# Nanobody design against a Certrevirus endonuclease

The target is an endonuclease from Certrevirus, possibly a single domain of it.

Target sequence: MNPDDLLPTVTAIVGYDIYPHYLVTKGKLLPGGKVKTDCGTYAADSILRILPESDYEQYEATRRKVSSEYREKERQLRVDILKQNGVNFLPVK

Starting nanobody, numbered sequentially rather than by an antibody scheme: QVQLQESGGGLVQAGGSLRLSCAASGSSSRIGSAGWYRQAPGKQREFVAISEPYYTFYAGSVKGRFTISRDNAKNTVYLQMNSLEPEDTAVYYCNVVIGSKEYWGQGTQVTVSA

Structure prediction before any mutation:
């Protein structure tokens, strides 16, 4: 039996260096506070929060909503700033 | 240099209790992630309990009997072991993160007799 199979599966909130981006992922909680996923292992200092496995769907759904709302507000702000400066030749989306 | 001192192990009869301690010295940084692992003779090391800042995780075999805790002022992690069974016999190791570096204790023997 692989020892990692007995480690708890957790939900991890992983921070990016570009605010406000973050990742919600699942993986095995390793010694040293690391999280091993199918895509690699995240170091403890990149992880903002460790949560139960069952929290994954809730937090991932929230991340998607936040990301979508942020992108729409950014798009609208850019459009507003362009209009204020007389820029009317750029395509919108 | 960070050093971990484990204590509290020993011989106990089934149904008894022990409290393991893992004290960190040599750093002003607090313990972040902390956990207890154990290795019985001839078996691979397995997780027992892990304390993260917001959540605590237990192996199924110890849930309800063992409690991990910590005292941040003393930079010490504890494992309270109640209702001990012979199957809990192992060397117990603490694992902690201090200043983004991982440290392991030297191990303490726990022996549970029938």
């Amino acid at each position: 039996m692989n020892p990692d199979d007995l480690l708890p599966t957790v939900t991890a909130i992983v921070g990016y260096d570009i605010y406000p981006h973050y990742l919600v992922t699942k993986g095995k909680l390793l010694p040293g506070g690391k999280v091993k996923t199918d895509c690699g292992t995240y170091a403890a200092d990149s992880i903002l929060r460790i949560l139960p496995e069952s929290d994954y769907e809730q937090y991932e759904a929230t991340r998607r909503k936040v990301s979508s709302e942020y992108r729409e507000k950014e798009r609208q702000l850019r459009v507003d700033i362009l209009k204020q400066n007389g820029v009317n030749f750029l395509p919108v989306k | 240099q960070v050093q971990l001192q484990e204590s509290g192990g020993g011989l106990v009869q089934a149904g008894g209790s022990l409290r393991l301690s893992c004290a960190a010295s040599g750093s002003s940084s607090r313990i972040g992630s902390a956990g207890w692992y154990r290795q019985a003779p001839g078996k691979q090391r397995e997780f027992v309990a892990i304390s993260e800042p917001y959540y605590t995780f237990y192996a199924g075999s110890v849930k309800g009997r063992f409690t991990i805790s910590r005292d941040n002022a003393k930079n010490t992690v504890y494992l309270q072991m109640n209702s001990l069974e012979p199957e809990d016999t192992a060397v117990y190791y603490c694992n902690v993160v201090i200043g983004s570096k991982e440290y392991w204790g030297q191990g303490t023997q726990v022996t549970v007799s029938a």

Every structure and every change in binding described here comes from calculation, not experiment.

## The binder's three loops

Trial 1. What happens when F57G removes a side chain from the binder's CDR2?

Prediction: The calculation disfavors it, and the starting design remains the parent, the best design so far. Binder F57 lies against target P8, V10, L29, I50 and P52, all nonpolar. With glycine, the binder cannot be placed reliably, which suggests that covering this patch helps anchor the complex.

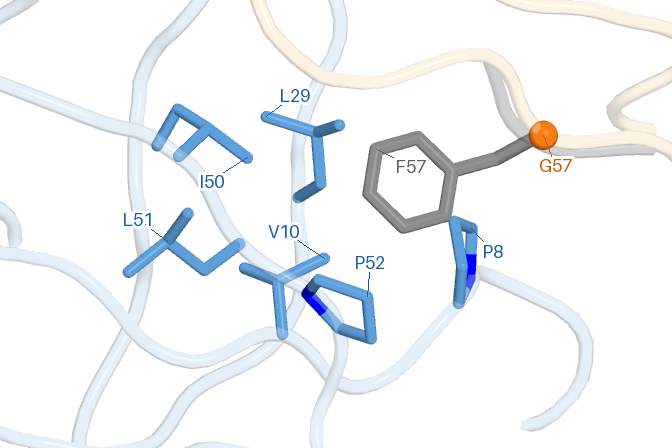
F57G overlaid on the parent's pose near target P8, V10, L29, I50 and P52, with the old side chain gray, the new one orange and target residues blue. Each close-up shows one of several predicted models, with close polar atoms joined by dashes; some don't hold up in repeat predictions, and the text doesn't count them.

Trial 2. How does the binder fare with G32F+E52Y, in CDR1 and CDR2?

Prediction: The pair is favored and becomes the parent. Binder G32 has no consistent contact, whereas F32 rests on the target's helical A44 and D45. Binder E52 holds a charged side chain against nonpolar target L29 and I50. Its replacement, Y52, touches target G33, A44 and I50 and hydrogen bonds to the G33 backbone. Binder S33 also gains a hydrogen bond to the target G32 backbone. Rings plausibly suit this surface, though the credit cannot be divided between the substitutions.

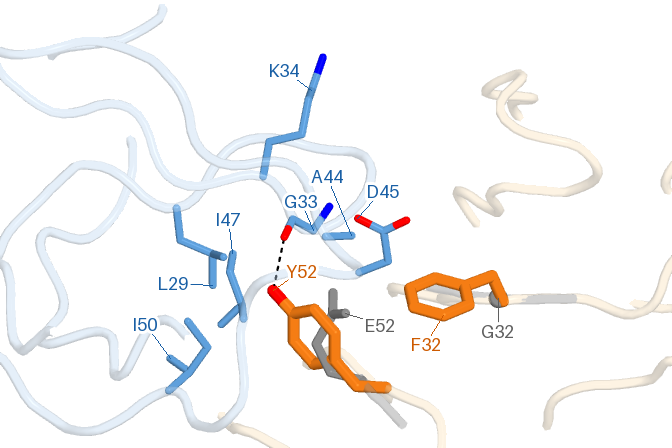
G32F+E52Y near target L29, G33, A44, D45 and I50, with the old binder overlaid on the new pose.

Trial 3. What does V97A, a smaller side chain in CDR3, do?

Prediction: It is strongly favored by the calculation and is carried forward. Binder V97 presses on target G32, which alanine only grazes. Meanwhile, framework R45 of the binder gains packing and a salt bridge with target D5, plus a backbone-to-backbone hydrogen bond with target L6. Removing bulk may let the nanobody settle against the target's N-terminal segment.

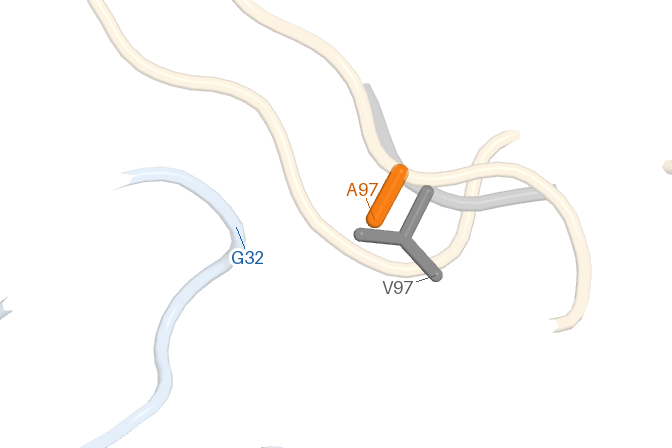
V97A beside target G32.

## The aromatic residues of CDR2

Trial 4. How is an added hydroxyl, F57Y, received?

Prediction: The substitution is disfavored, so the parent stays. Tyrosine keeps phenylalanine's contacts with target V10, I50, L51 and P52 but loses L29, and binder R45 lets go of target D5 and L6. The hydroxyl finds no hydrogen-bond partner on the target, so it may offer nothing to offset these losses.

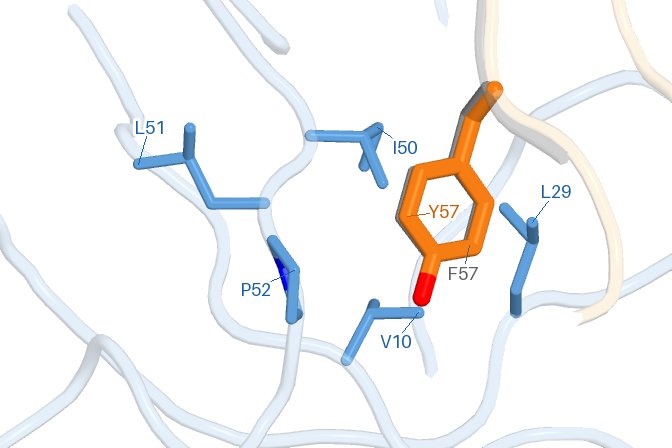
F57Y among target V10, L29, I50, L51 and P52.

Trial 5. What about taking a hydroxyl away with Y52F?

Prediction: The calculation strongly disfavors this, and Y52 is kept. Phenylalanine still meets target G33 and I50, but the hydrogen bond to G33 and the contact with A44 disappear. Binder R45 also loses target D5, and binder Y55 loses its hydrogen bond to target I47. The hydroxyl probably helps fix the loop in place, since an exposed backbone needs a polar partner.

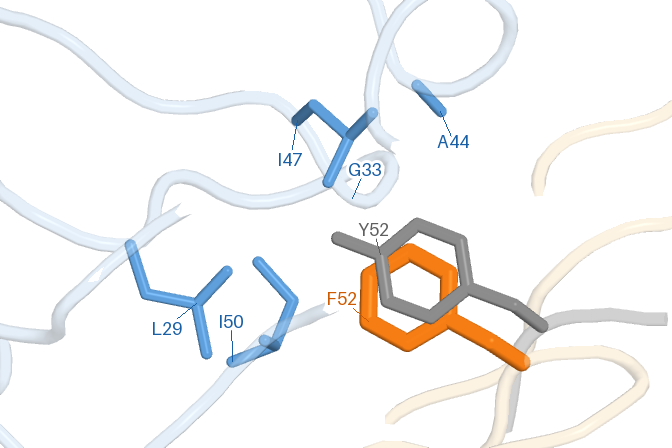
Y52F near target G33, A44 and I50.

Trial 6. What follows from F57I, which exchanges a ring for a branched chain?

Prediction: F57I is heavily disfavored and is dropped. The parent's ring spans target V10, L29, I50, L51 and P52, while the variant has no dependable binding pose. Isoleucine is hydrophobic too, so the likely shortfall is in reach and shape.

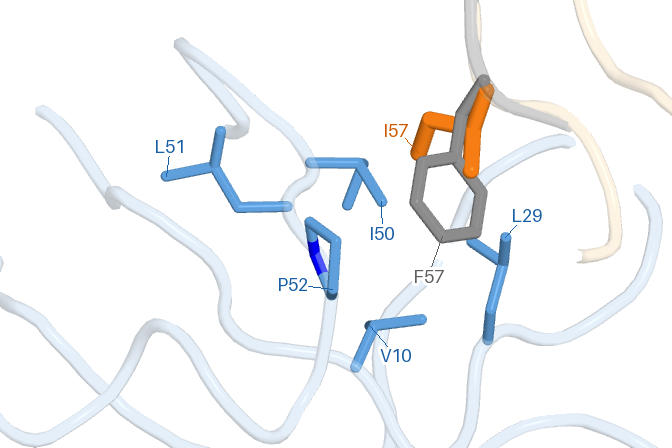
F57I overlaid on the parent's pose near target V10, L29, I50, L51 and P52.

Trial 7. How do two larger side chains, S33H+F57W, fare in CDR1 and CDR2?

Prediction: Together they are strongly disfavored, leaving the parent unchanged. Binder S33 hydrogen bonds to the target G32 backbone, and F57 covers the patch around target V10 and I50. The variant's position on the target is uncertain. Either new ring could crowd its site, but neither can be blamed individually.

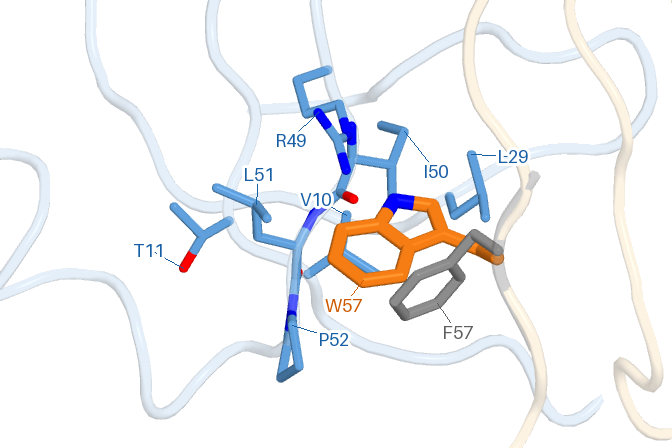
F57W overlaid on the parent's pose near target V10, L29, I50, L51 and P52.

Trial 8. What is the effect of introducing a positive charge with Y55K?

Prediction: The calculation weighs heavily against it, and it is set aside. Binder Y55 lies along target L48, R49 and I50 and hydrogen bonds to the I47 backbone. With lysine, no convincing complex emerges. A flexible chain is probably a poor replacement for a flat ring on this strand, and its charge may be repelled by target R49.

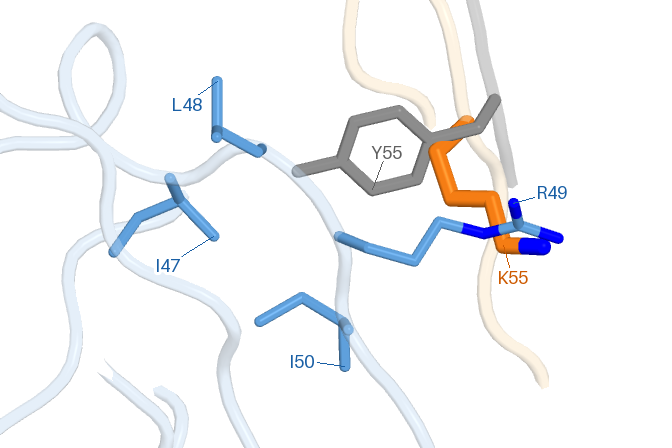
Y55K overlaid on the parent's pose near target I47, L48, R49 and I50.

## Binder position 32 and the neighboring CDR2

Trial 9. Where does F32Y+Y52P leave the design?

Prediction: It is strongly disfavored relative to the parent, which stays. Binder Y32 retains target A44 but loses D45. Binder P52 touches target L29 and I50, giving up tyrosine's contacts with G33 and A44, and proline has no donor to replace the hydrogen bond. Binder S33 loses its hydrogen bond as well. The damage resembles that from Y52F, although F32Y may contribute.

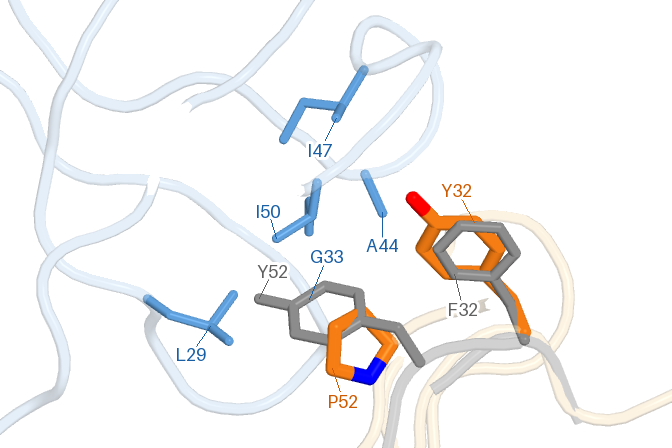
F32Y+Y52P near target L29, G33, A44 and I50, with the old binder overlaid on the new pose.

Trial 10. And what of F32L+Y52H at the same two positions?

Prediction: The calculation is about indifferent, so the parent is retained. Binder L32 merely brushes target A44, where phenylalanine covers both A44 and D45. Binder H52 lacks tyrosine's packing but hydrogen bonds to the backbone of target A44 instead of G33. Other CDR2 contacts rearrange, with both gains and losses. One reading is that position 52 tolerates another ring able to bond to the target's backbone, though histidine is not tested alone.

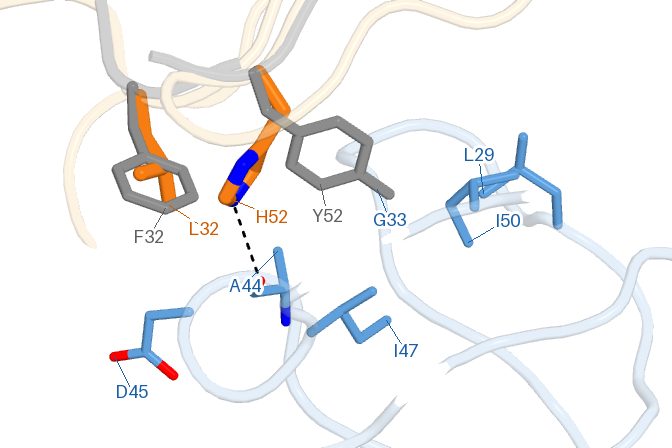
F32L+Y52H near target G33, A44, D45 and I50.

Trial 11. What does the bigger ring of F32W bring?

Prediction: It is strongly disfavored and goes no further. Tryptophan touches target A44 and D45 just as phenylalanine does, while binder R45 loses its packing on target D5. The extra bulk gains no new partner, but these contacts do not explain so large a penalty.

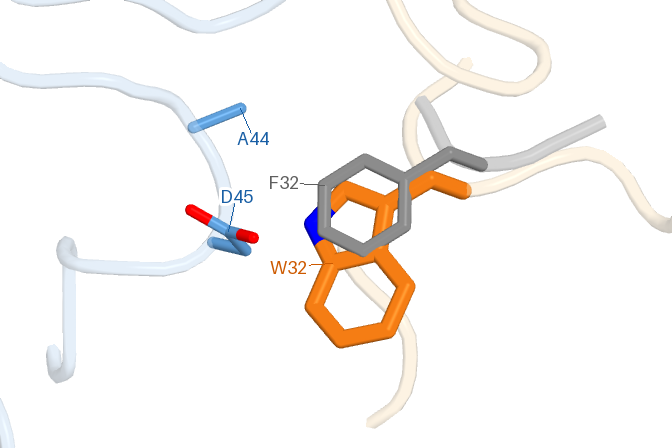
F32W beside target A44 and D45.

Trial 12. How does an aliphatic side chain do in Y52L?

Prediction: Leucine is strongly disfavored by the calculation, so tyrosine remains. It touches only target G33, losing A44, I50 and the hydrogen bond, and binder R45 releases target D5 and L6. Together with Y52F, this suggests that hydrophobicity alone is insufficient at binder position 52.

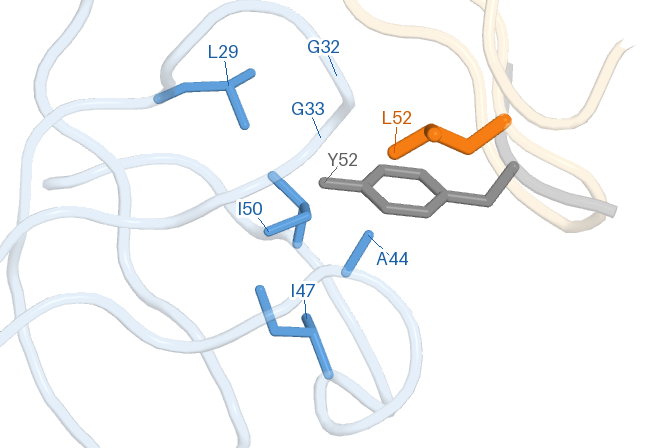
Y52L near target G33, A44 and I50.

Trial 13. What comes of two more polar side chains, F32H+I50N?

Prediction: The pair is heavily disfavored and is not adopted. Binder H32 preserves the contacts with target A44 and D45. Binder I50 lightly touches target L29 and G33, and N50 keeps only the faint G33 contact. Binder S33 and Y55 both lose their hydrogen bonds to the target's backbone. Partly burying polar groups may be costly here, but the two effects cannot be separated.

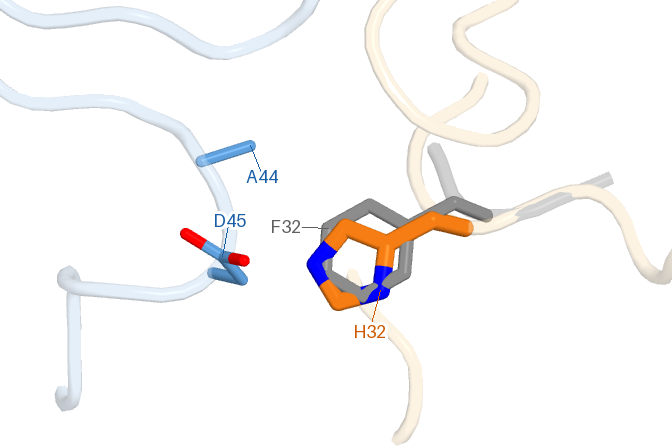
F32H beside target A44 and D45.

Trial 14. What if the histidine has a different partner, in F32H+F57S?

Prediction: This combination is also strongly disfavored, and the parent stands. The binder shifts on the target, leaving H32 only glancing contact with target A44 and I47. Binder S57 touches target P8 instead of the broad patch that phenylalanine covers. Losing that ring is a plausible cause, given F57G and F57I, but F32H may share the responsibility.

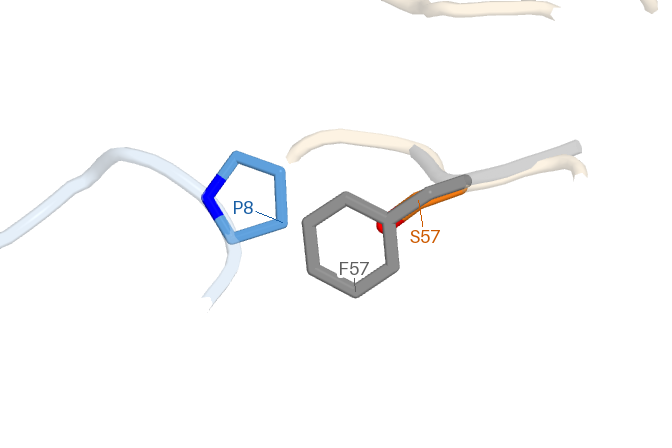
F57S near target P8, with the old binder overlaid on the new pose.

## CDR3 and binder positions 55 and 57

Trial 15. What happens when E102Q neutralizes a charge in CDR3?

Prediction: The calculation strongly disfavors it, so E102 stays. In the parent, binder E102 rests on target P31. With similarly sized glutamine, the binder has no trustworthy placement. Attraction to target K34 may matter, since E102 forms a salt bridge with it in the starting design, but the parent's contacts do not account for the result.

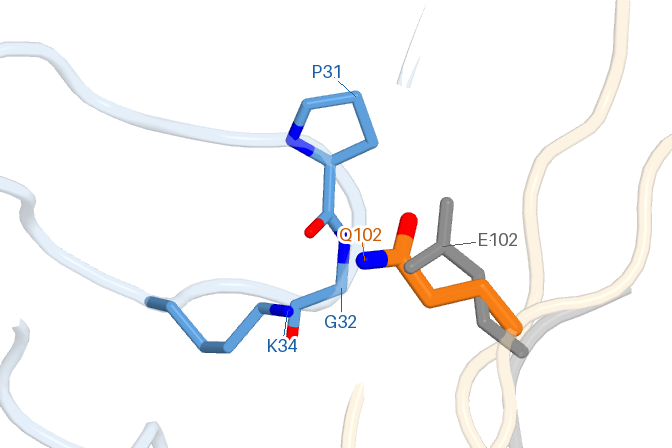
E102Q overlaid on the parent's pose near target P31, G32 and K34.

Trial 16. How does CDR2 respond to losing a hydroxyl through Y55F?

Prediction: Y55F is favored and gives the new parent. The hydrogen bond to the target I47 backbone disappears, but phenylalanine packs against I47 while keeping L48, R49 and I50. Binder Y52 also gains contact with target I47. Here, closer nonpolar packing seems to be worth more than the hydrogen bond, in contrast to Y52F.

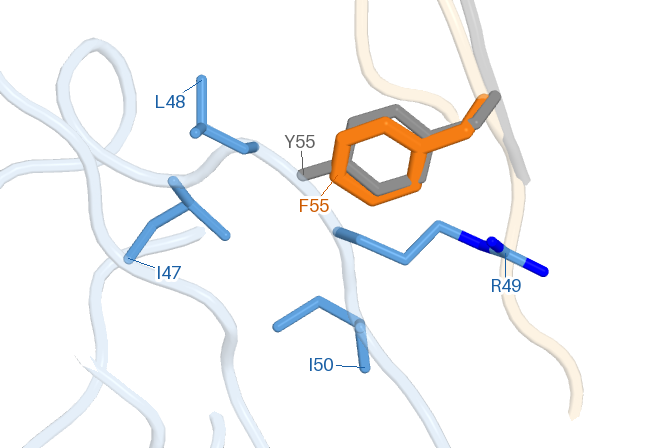
Y55F along target I47, L48, R49 and I50.

Trial 17. How does F57Y fare with F55 now in place?

Prediction: It is neither clearly favored nor disfavored, and F57 is kept. Tyrosine again holds target V10, I50, L51 and P52 and loses L29. This time binder R45 does not lose its contacts, which may explain the difference from trial 4. The cost of a substitution can depend on its parent.

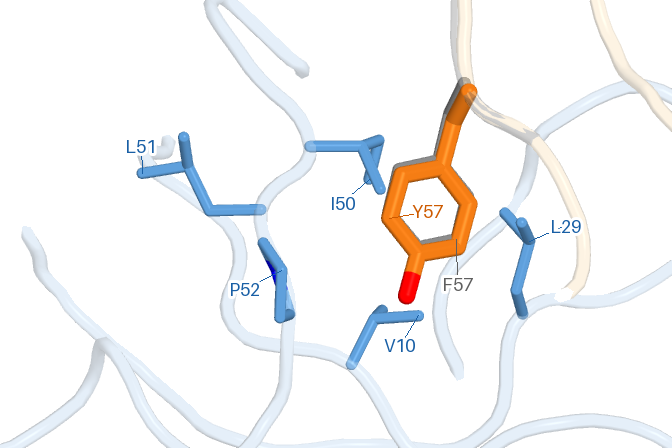
F57Y among target V10, L29, I50, L51 and P52.

Trial 18. What does F55P do to the loop?

Prediction: Proline is strongly disfavored, and the parent is unchanged. Of phenylalanine's four partners, target I47, L48, R49 and I50, only R49 remains. Binder I50 gains contact with target L29, apparently too little to compensate. Proline is probably too compact to cover the strand and may also constrain the loop.

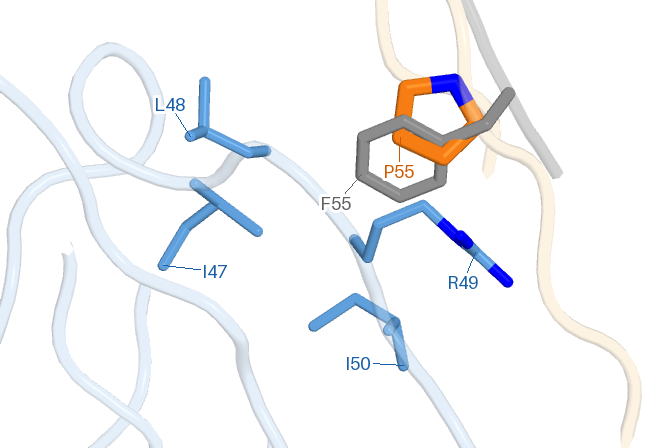
F55P near target I47, L48, R49 and I50.

## The complete interface

The best design is the one from trial 16, carrying G32F+E52Y+Y55F+V97A. The calculation strongly favors it over the starting nanobody and models its interface with confidence.

Final sequence: QVQLQESGGGLVQAGGSLRLSCAASGSSSRIFSAGWYRQAPGKQREFVAISYPYFTFYAGSVKGRFTISRDNAKNTVYLQMNSLEPEDTAVYYCNVAIGSKEYWGQGTQVTVSA

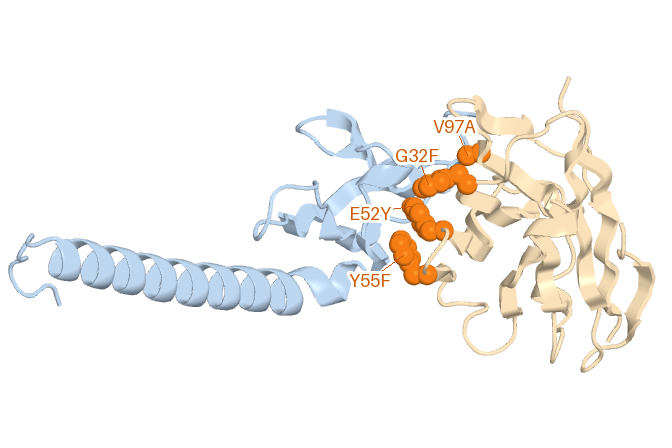
The final complex, with the target pale blue, the binder pale orange and side chains that differ from the start as orange spheres.

## What this target wants from a binder

The predictions favor three aromatic residues in the binder's CDR2. Position 57 prefers phenylalanine over the patch formed by target V10, L29, I50, L51 and P52, with tyrosine at best an equal. Position 55 prefers phenylalanine along target I47 to I50. Position 52 favors a ring that can hydrogen bond to the target's backbone: tyrosine, or possibly histidine.

Around this core, binder F32 covers target A44 and D45, although leucine is tolerated alongside H52. At the target's P31 and G32 loop, the predictions favor a small alanine at binder position 97 and glutamate at 102. Binder S33 and N95 hydrogen bond to that loop's backbone, while Y37 and W104 rest on its proline. The binder's framework, from Q44 to F47, holds target D4 to P8, including the salt bridge from binder R45 to target D5 that many disfavored variants weaken or lose.

The predictions argue against small or aliphatic residues at binder position 57, lysine or proline at 55, purely nonpolar side chains at 52, tryptophan at 32 and glutamine at 102.